# A minibinder against a Thoeris anti-defense 2-like protein: design review

The surface covered by this binder combined a patch of leucine, valine, cysteine and alanine side chains, a group of arginines and lysines, and the C-terminal end of the target chain. It belonged to the Thoeris anti-defense 2-like domain-containing protein of Ligilactobacillus murinus, and the binder was a helical miniprotein of 90 residues. All structures here were computed, and each verdict on binding was a prediction drawn from them, not a measurement.

Target sequence: MNIQQATRGASLNIQLGMRRKFWRKDKLVLKPTNTQNCTEMYREGKILSSRWNPNAEDLTANDWEVCAINAEENV

Starting design: NNENKILTEGELKRLKNRVLNRIFRLLREARREMRRDPKRAKRIARRYARRIRRLVRKEFPKTQEETADILIGAGKAELEAMVEEIEEEQ

Predicted complex (target, then binder):
């Protein structure tokens, strides 16, 4: 899915986020928010940073997927 | 359930939470099964993907088809990630 579709899907539930398909191995997941943290970045279910800043490839990618923020705790 | 039922905001939130918790339970079962039988990881993933799809299709009315499809897709994506992890460990 594209970034817009993934962002809408990740917003369906607090436990859901989004990632590029090739981020699966890094266990990297984004959580888009409407707070001052903007889009939060998580690795292995732990917050790494706020205000994730995409590059042009991320904005135009079609390999976005909705996933669990904390797959190890829930999976 | 009524395929054309319109859910309130609260009803939809509770439904999403309940179904997602059940999806997570199925994902935990799938991971345990894959760890016991890594050679069958892809077959296990396909079986659990079908179980997740049936679960979600049973619980969500057609008025929520987009939400249902997203949850099915998320479950499938997690199962695929598990297969990749298991296969790399072999």

The starting design met the target with its first and third helices. Helix 1 ran from the target's Leu12 and Asn13, past Gln15 and Leu16, to the terminal Asn74 and Val75. Helix 3 followed the target strand from Glu65 to Ala68 and presented glutamates to the target's Arg19, Arg24, Lys25 and Lys27. A script chose the swaps, and each mutant was built on and compared with the working design, meaning the best one found up to that point.

## 1. A74F

The swap A74F, in helix 3, raised predicted affinity. The binder's Ala74 had reached only Val66 of the target, whereas Phe74 lay against Leu16, Val66, Cys67 and Ala68. The binder's Ile70 lost its own contact with target Val66 in the process. The ring probably covered a largely nonpolar patch that a methyl group had been too small to fill, and burying such surface generally favors association. This mutant became the working design.

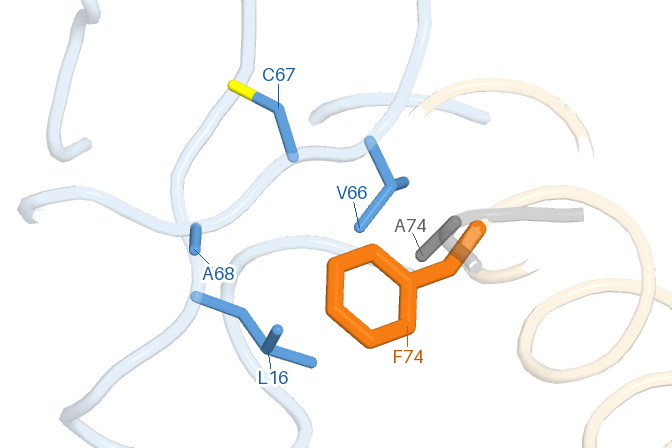
A74F beside target Leu16, Val66, Cys67 and Ala68, with the old side chain in gray, the new one in orange and the target's residues in blue. Each close-up shows one of several predicted models, with close polar atoms joined by dashes; the discussion ignores those that don't recur across predictions.

## 2. F24E

With F24E in helix 1, the mutant was predicted to bind worse. The binder's Phe24 had rested against the target's Gln15, Ala68 and Asn74, while the glutamate only grazed Ala68. The likely cost was the loss of a broad, flat surface that bridged separate parts of the target chain, with no salt bridge to make up for it. Phe24 was retained.

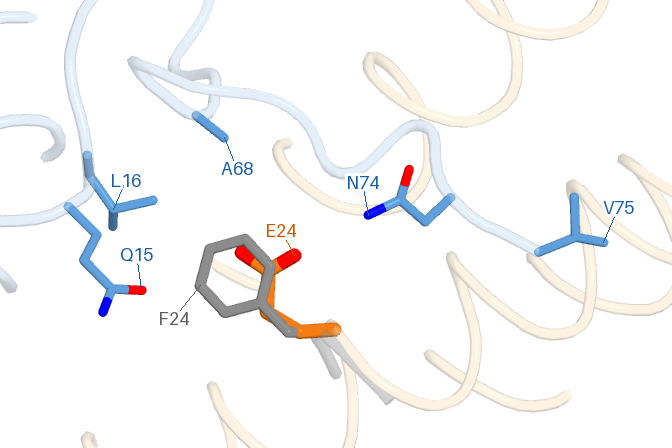
F24E with target Gln15, Leu16, Ala68, Asn74 and Val75.

## 3. E84Y

Predicted affinity fell with E84Y, toward the end of helix 3. The binder's Glu84 had formed a salt bridge with target Arg24, and the tyrosine leaned against target Lys25 instead. On this positively charged part of the surface, contact from a neutral ring was apparently worth less than a charge pair. The swap was dropped.

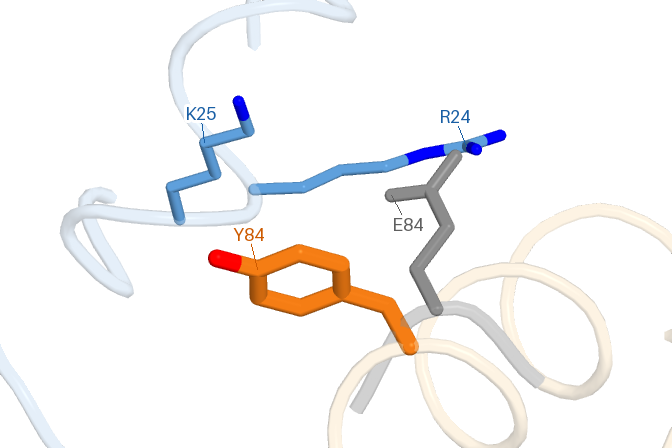
E84Y next to the target's Arg24 and Lys25.

## 4. R31S/F74W

The double mutant R31S/F74W was a poorer predicted binder. In helix 1, Arg31 had lain against the target's Val75, and the much shorter serine only brushed target Asn74. In helix 3, Trp74 still met the target's Leu16, Val66 and Cys67 but no longer Ala68. The binder's Glu85 also ceased to sit near target Glu72, a like charge.

The larger indole may have fitted the patch less well, or the serine may have loosened the hold on the target's C-terminus. Neither swap was tried alone, so their effects could not be separated, and neither was kept.

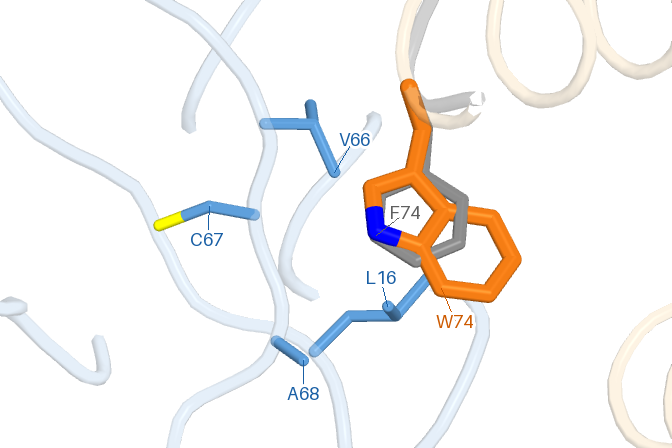
F74W against target Leu16, Val66, Cys67 and Ala68.

## 5. N21R

N21R, in helix 1, left predicted affinity about the same. The binder's Asn21 had made only glancing contact with target Gln15, and the arginine found no lasting partner. Elsewhere, the binder's Lys16 settled against target Leu12. Position 21 seemed to contribute little with either side chain, and the working design kept its asparagine.

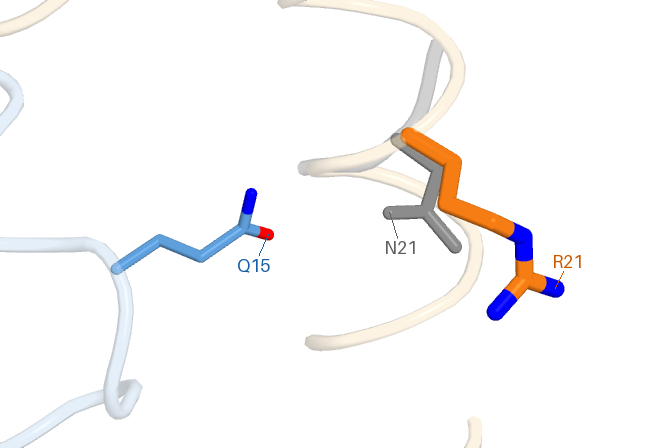
N21R near Gln15 of the target.

## 6. E85D

The mutant carrying E85D in helix 3 was predicted to bind about as well as the working design. The binder's Glu85 had paired with target Lys27 while lying close to the negatively charged target Glu72. Aspartate, shorter by one methylene, kept the salt bridge and avoided that neighbor. Since this brought no clear benefit, the repulsion had probably been minor. Glu85 stayed.

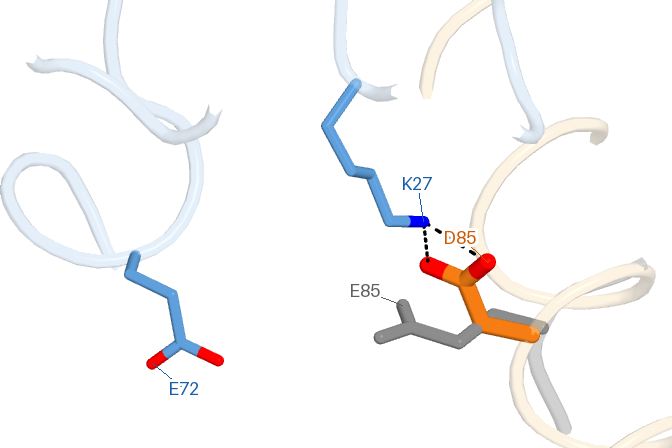
E85D with the target's Lys27 and Glu72.

## 7. F24S/F74M

By the model, F24S/F74M made the design less likely to bind. Ser24 in helix 1 held none of the contacts that the ring had made with target Gln15, Ala68 and Asn74. Met74 in helix 3 preserved those with target Leu16, Val66 and Cys67 but missed Ala68, and the binder's Thr67 came away from target Leu12.

New contacts elsewhere did not compensate: binder Lys16 hydrogen-bonded to the backbone of target Leu12, binder Ile70 returned to target Val66, and binder Glu88 paired with target Lys25. Given the result for F24E, removing the ring at position 24 was a plausible cause, while the methionine's share remained unknown. Both swaps were discarded.

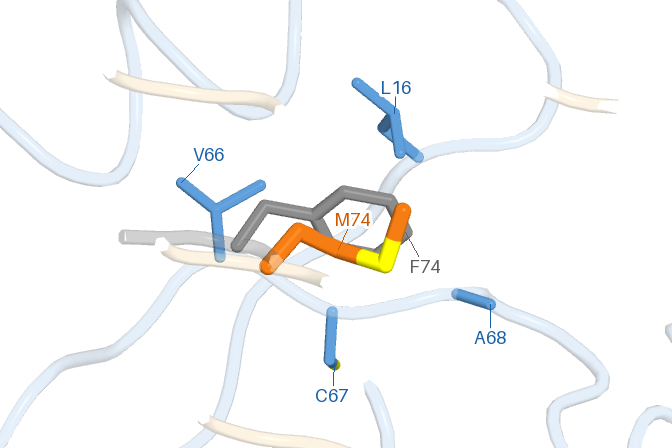
F74M alongside target Leu16, Val66, Cys67 and Ala68.

## 8. L20F/F24H

Predicted affinity was far lower for L20F/F24H, a pair of swaps one turn apart in helix 1. The binder's Leu20 had touched target Asn13 and Leu16, and Phe20 added Gln15 to these. His24, however, gave up the target's Gln15 and Ala68 and scarcely reached Asn74. In helix 3, Ala81 lost contact with target Arg24.

Histidine is aromatic but smaller and more polar than phenylalanine, and it may have been a poor substitute here. The extra bulk at position 20 could also have disturbed how the helix sat, so the large drop could not be assigned to either swap. The working design was unchanged.

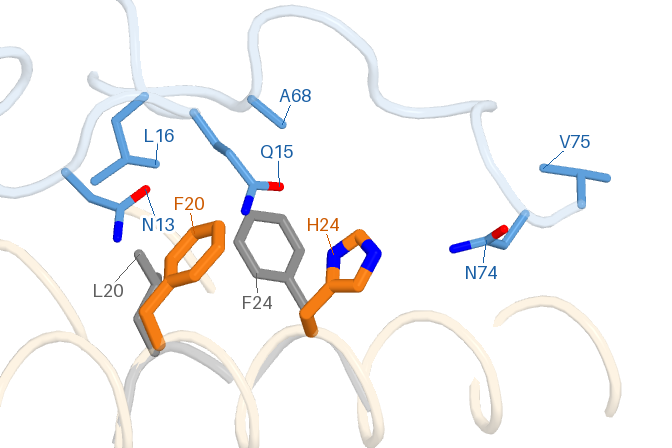
L20F and F24H with target Asn13, Gln15, Leu16, Ala68, Asn74 and Val75.

## 9. E85Y

E85Y made no appreciable difference to predicted affinity. This helix 3 position lost both its salt bridge to target Lys27 and its like-charge approach to target Glu72. In exchange, the tyrosine lay along the target's Arg24 and Lys27 and hydrogen-bonded to the Arg24 backbone. Arginine and lysine have long aliphatic stems on which a ring can rest, and the new contacts seemed to balance the lost charge pair, as they had not at binder position 84. The swap was not carried forward.

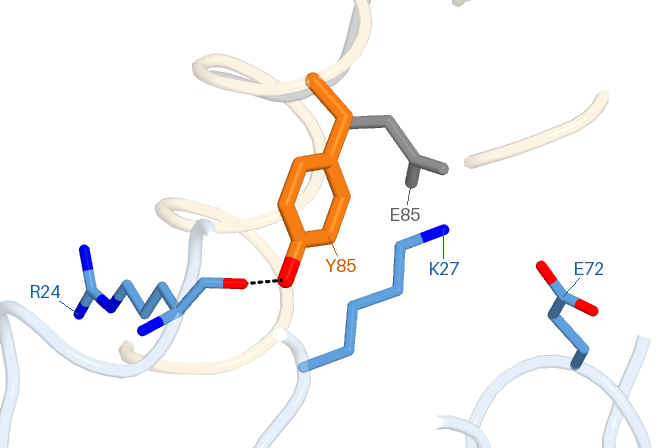
E85Y near target Arg24, Lys27 and Glu72.

## 10. E78D/E84L

With E78D/E84L, both in helix 3, predicted affinity fell sharply. The binder's Glu78 had formed a salt bridge with target Arg19, rested on Cys67 and hydrogen-bonded to the backbone of Ala68. Asp78 sustained none of these despite carrying the same charge, which suggested that glutamate's extra length was needed to reach them. Leu84, meanwhile, replaced the salt bridge to target Arg24 with a faint touch.

Losing that bridge had already accompanied a decline in E84Y, so both swaps may have contributed, in unknown proportions. Both glutamates were retained.

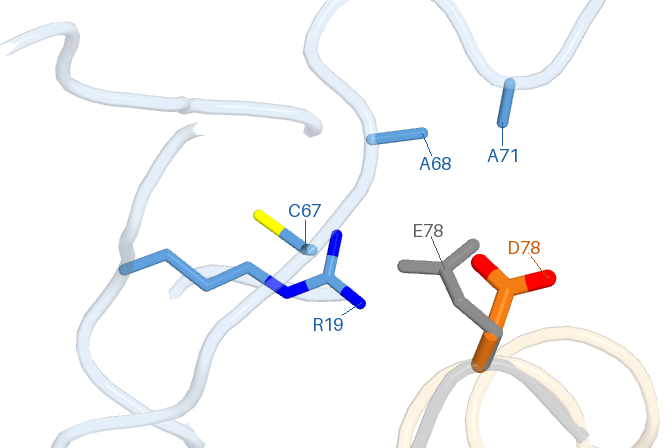
E78D with the target's Arg19, Cys67, Ala68 and Ala71.

## 11. F24P/E85D

The mutant F24P/E85D was predicted to bind far worse. Pro24 only skimmed the target's Gln15 and Asn74 and had no contact with Ala68, while Asp85 kept the salt bridge to target Lys27. Because E85D alone had been neutral in the same working design, the proline was the likely cause. Besides removing the aromatic ring, it may have distorted helix 1, since proline lacks the amide hydrogen needed for a helical hydrogen bond. Neither swap was adopted.

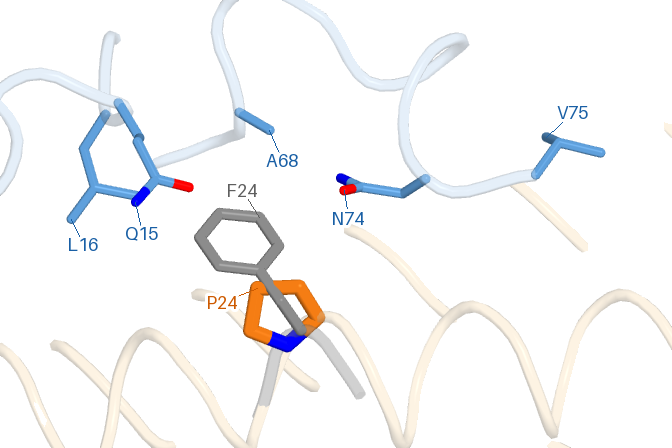
F24P beside target Gln15, Leu16, Ala68, Asn74 and Val75.

## 12. N17S

Predicted affinity held roughly steady with N17S in helix 1. Serine hydrogen-bonded to target Asn13, as the asparagine had, so either small polar side chain appeared adequate. The binder also gained contacts from Lys16 to target Leu12 and from Leu27 and Met82 to target Val75, without a clear effect on the outcome. Asn17 remained in the working design.

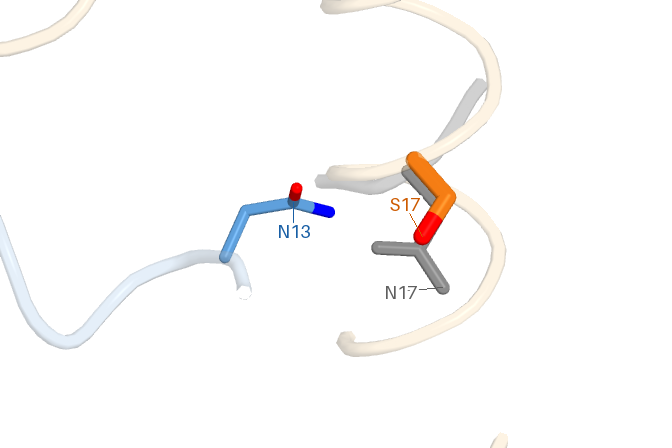
N17S next to Asn13 of the target.

## 13. T67L

T67L, in helix 3, gave a poorer predicted binder. Both the threonine and the leucine sat against target Leu12, so the contacts did not explain the decline. The larger side chain may have fitted the space less comfortably, even though its neighbor on the target was nonpolar. Thr67 was kept.

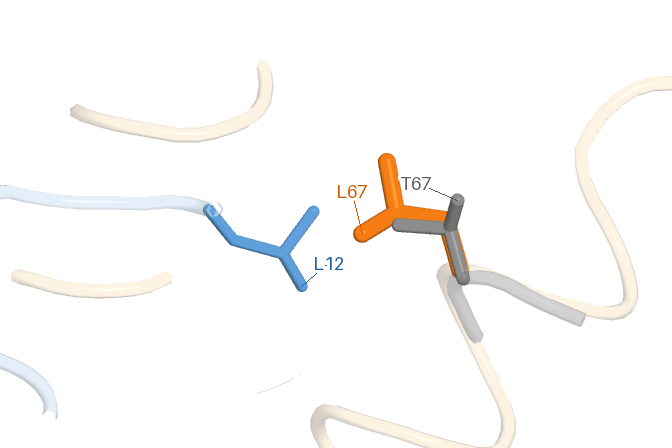
T67L beside the target's Leu12.

## 14. N4G/K76E

Predicted affinity rose with N4G/K76E. Neither position held a stable contact with the target before or after, with residue 4 in a loop near the binder's N-terminus and residue 76 in helix 3. The changes appeared elsewhere: the binder's Phe24 and Leu27 closed onto target Val75, and its Arg31 gained a hydrogen bond to the Val75 backbone. Binder Glu85 was also no longer close to target Glu72, though losing that pairing had not helped earlier mutants.

A closer fit around the target's C-terminus may have mattered, and replacing lysine with glutamate could have suited the target's basic residues at long range. Both explanations were indirect, and neither swap could be credited alone. The mutant became the working design, with both swaps joining A74F.

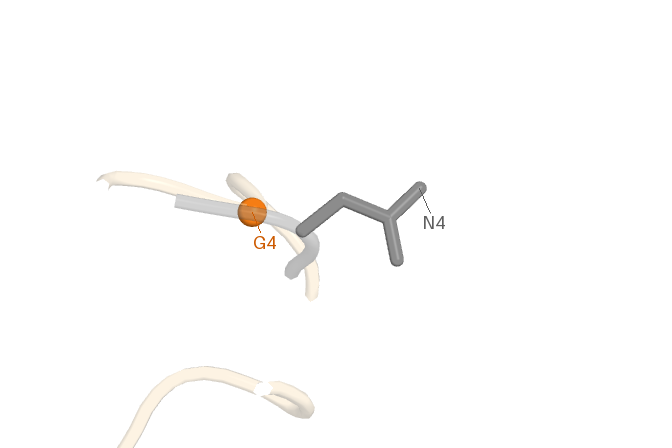
N4G, with no target residue near enough to be drawn.

## 15. F74A

F74A, which restored the original residue in helix 3, lowered predicted affinity. The alanine kept only target Val66, losing Leu16, Cys67 and Ala68, and binder Glu80 no longer lay against target Arg24. Binder Ile70 regained target Val66 and binder Lys16 hydrogen-bonded to the backbone of target Leu12, but these did not offset the loss. The reversal agreed with the first mutant and supported the value of the ring in a second background. Phe74 stayed.

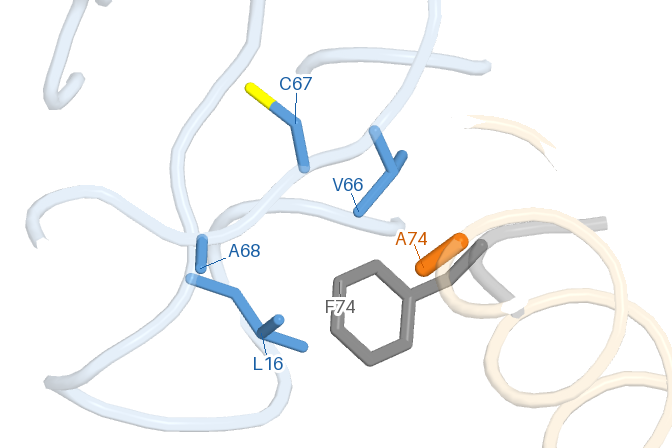
F74A with target Leu16, Val66, Cys67 and Ala68.

## 16. E59N

With E59N in helix 2, the design was about as likely to bind as before, by the model. Neither the glutamate nor the asparagine engaged the target in any lasting way, consistent with a position outside the interface. The swap was not kept.

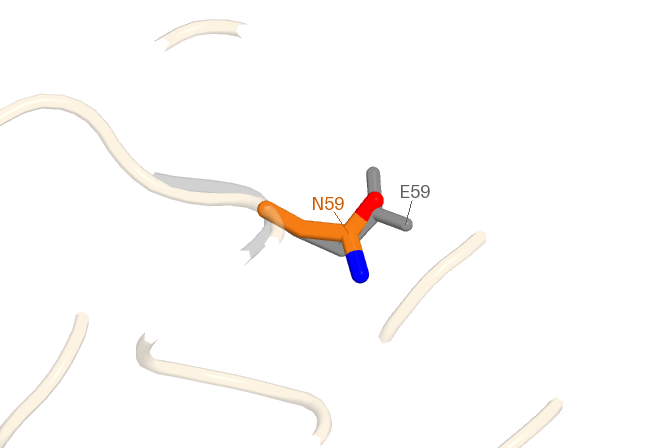
E59N, with no target residue within drawing distance.

## The final design

The best design overall was mutant 14, which differed from the start by N4G/A74F/K76E. It was predicted to bind far better than the starting design, and its interface was modeled with confidence.

Final sequence: NNEGKILTEGELKRLKNRVLNRIFRLLREARREMRRDPKRAKRIARRYARRIRRLVRKEFPKTQEETADILIGFGEAELEAMVEEIEEEQ

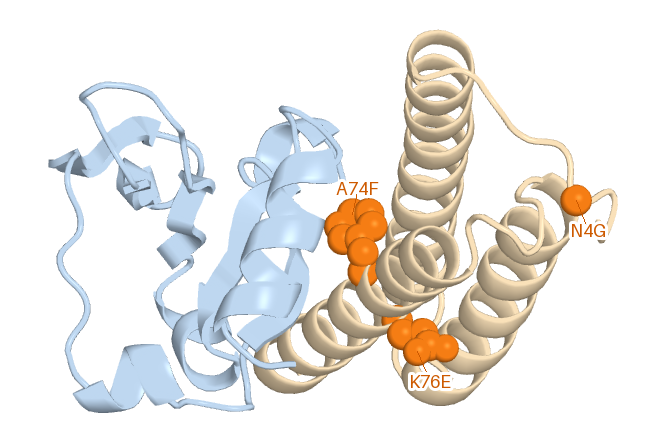
The whole final complex, with the target in pale blue, the binder in pale orange and the side chains that differ from the start as orange spheres.

## What this target wanted from a binder

The predictions favored phenylalanine at binder positions 24 and 74. Phe74 covered the target's Leu16, Val66, Cys67 and Ala68, and it was preferred to alanine in both direct comparisons. Tryptophan and methionine there appeared only in poorer double mutants, so the case against them was weaker. Phe24 spanned the target's Gln15, Ala68, Asn74 and Val75, and every mutant that replaced it had lower predicted affinity. Around these rings, the binder's Leu20 met target Asn13 and Leu16, its Thr67, Ile70 and Leu71 gathered at target Leu12, and its Leu27, Arg28 and Arg31 held the target's C-terminus.

Opposite the target's basic residues, the predictions favored an acidic helix 3, with Glu78 reaching target Arg19 and the Ala68 backbone, and Glu84 pairing with target Arg24. Binder Glu80 bridged to target Lys21 and Arg24 but was never varied. There was more freedom at binder position 85, which accepted aspartate or tyrosine, and the swaps tried at 17, 21 and 59 were also tolerated. The binder's Gly4 and Glu76 were supported only as a pair.

By the same predictions, the binder changes to avoid were a polar residue or proline at 24, alanine at 74, leucine at 67, tyrosine at 84, and shortening Glu78 while removing the charge at 84.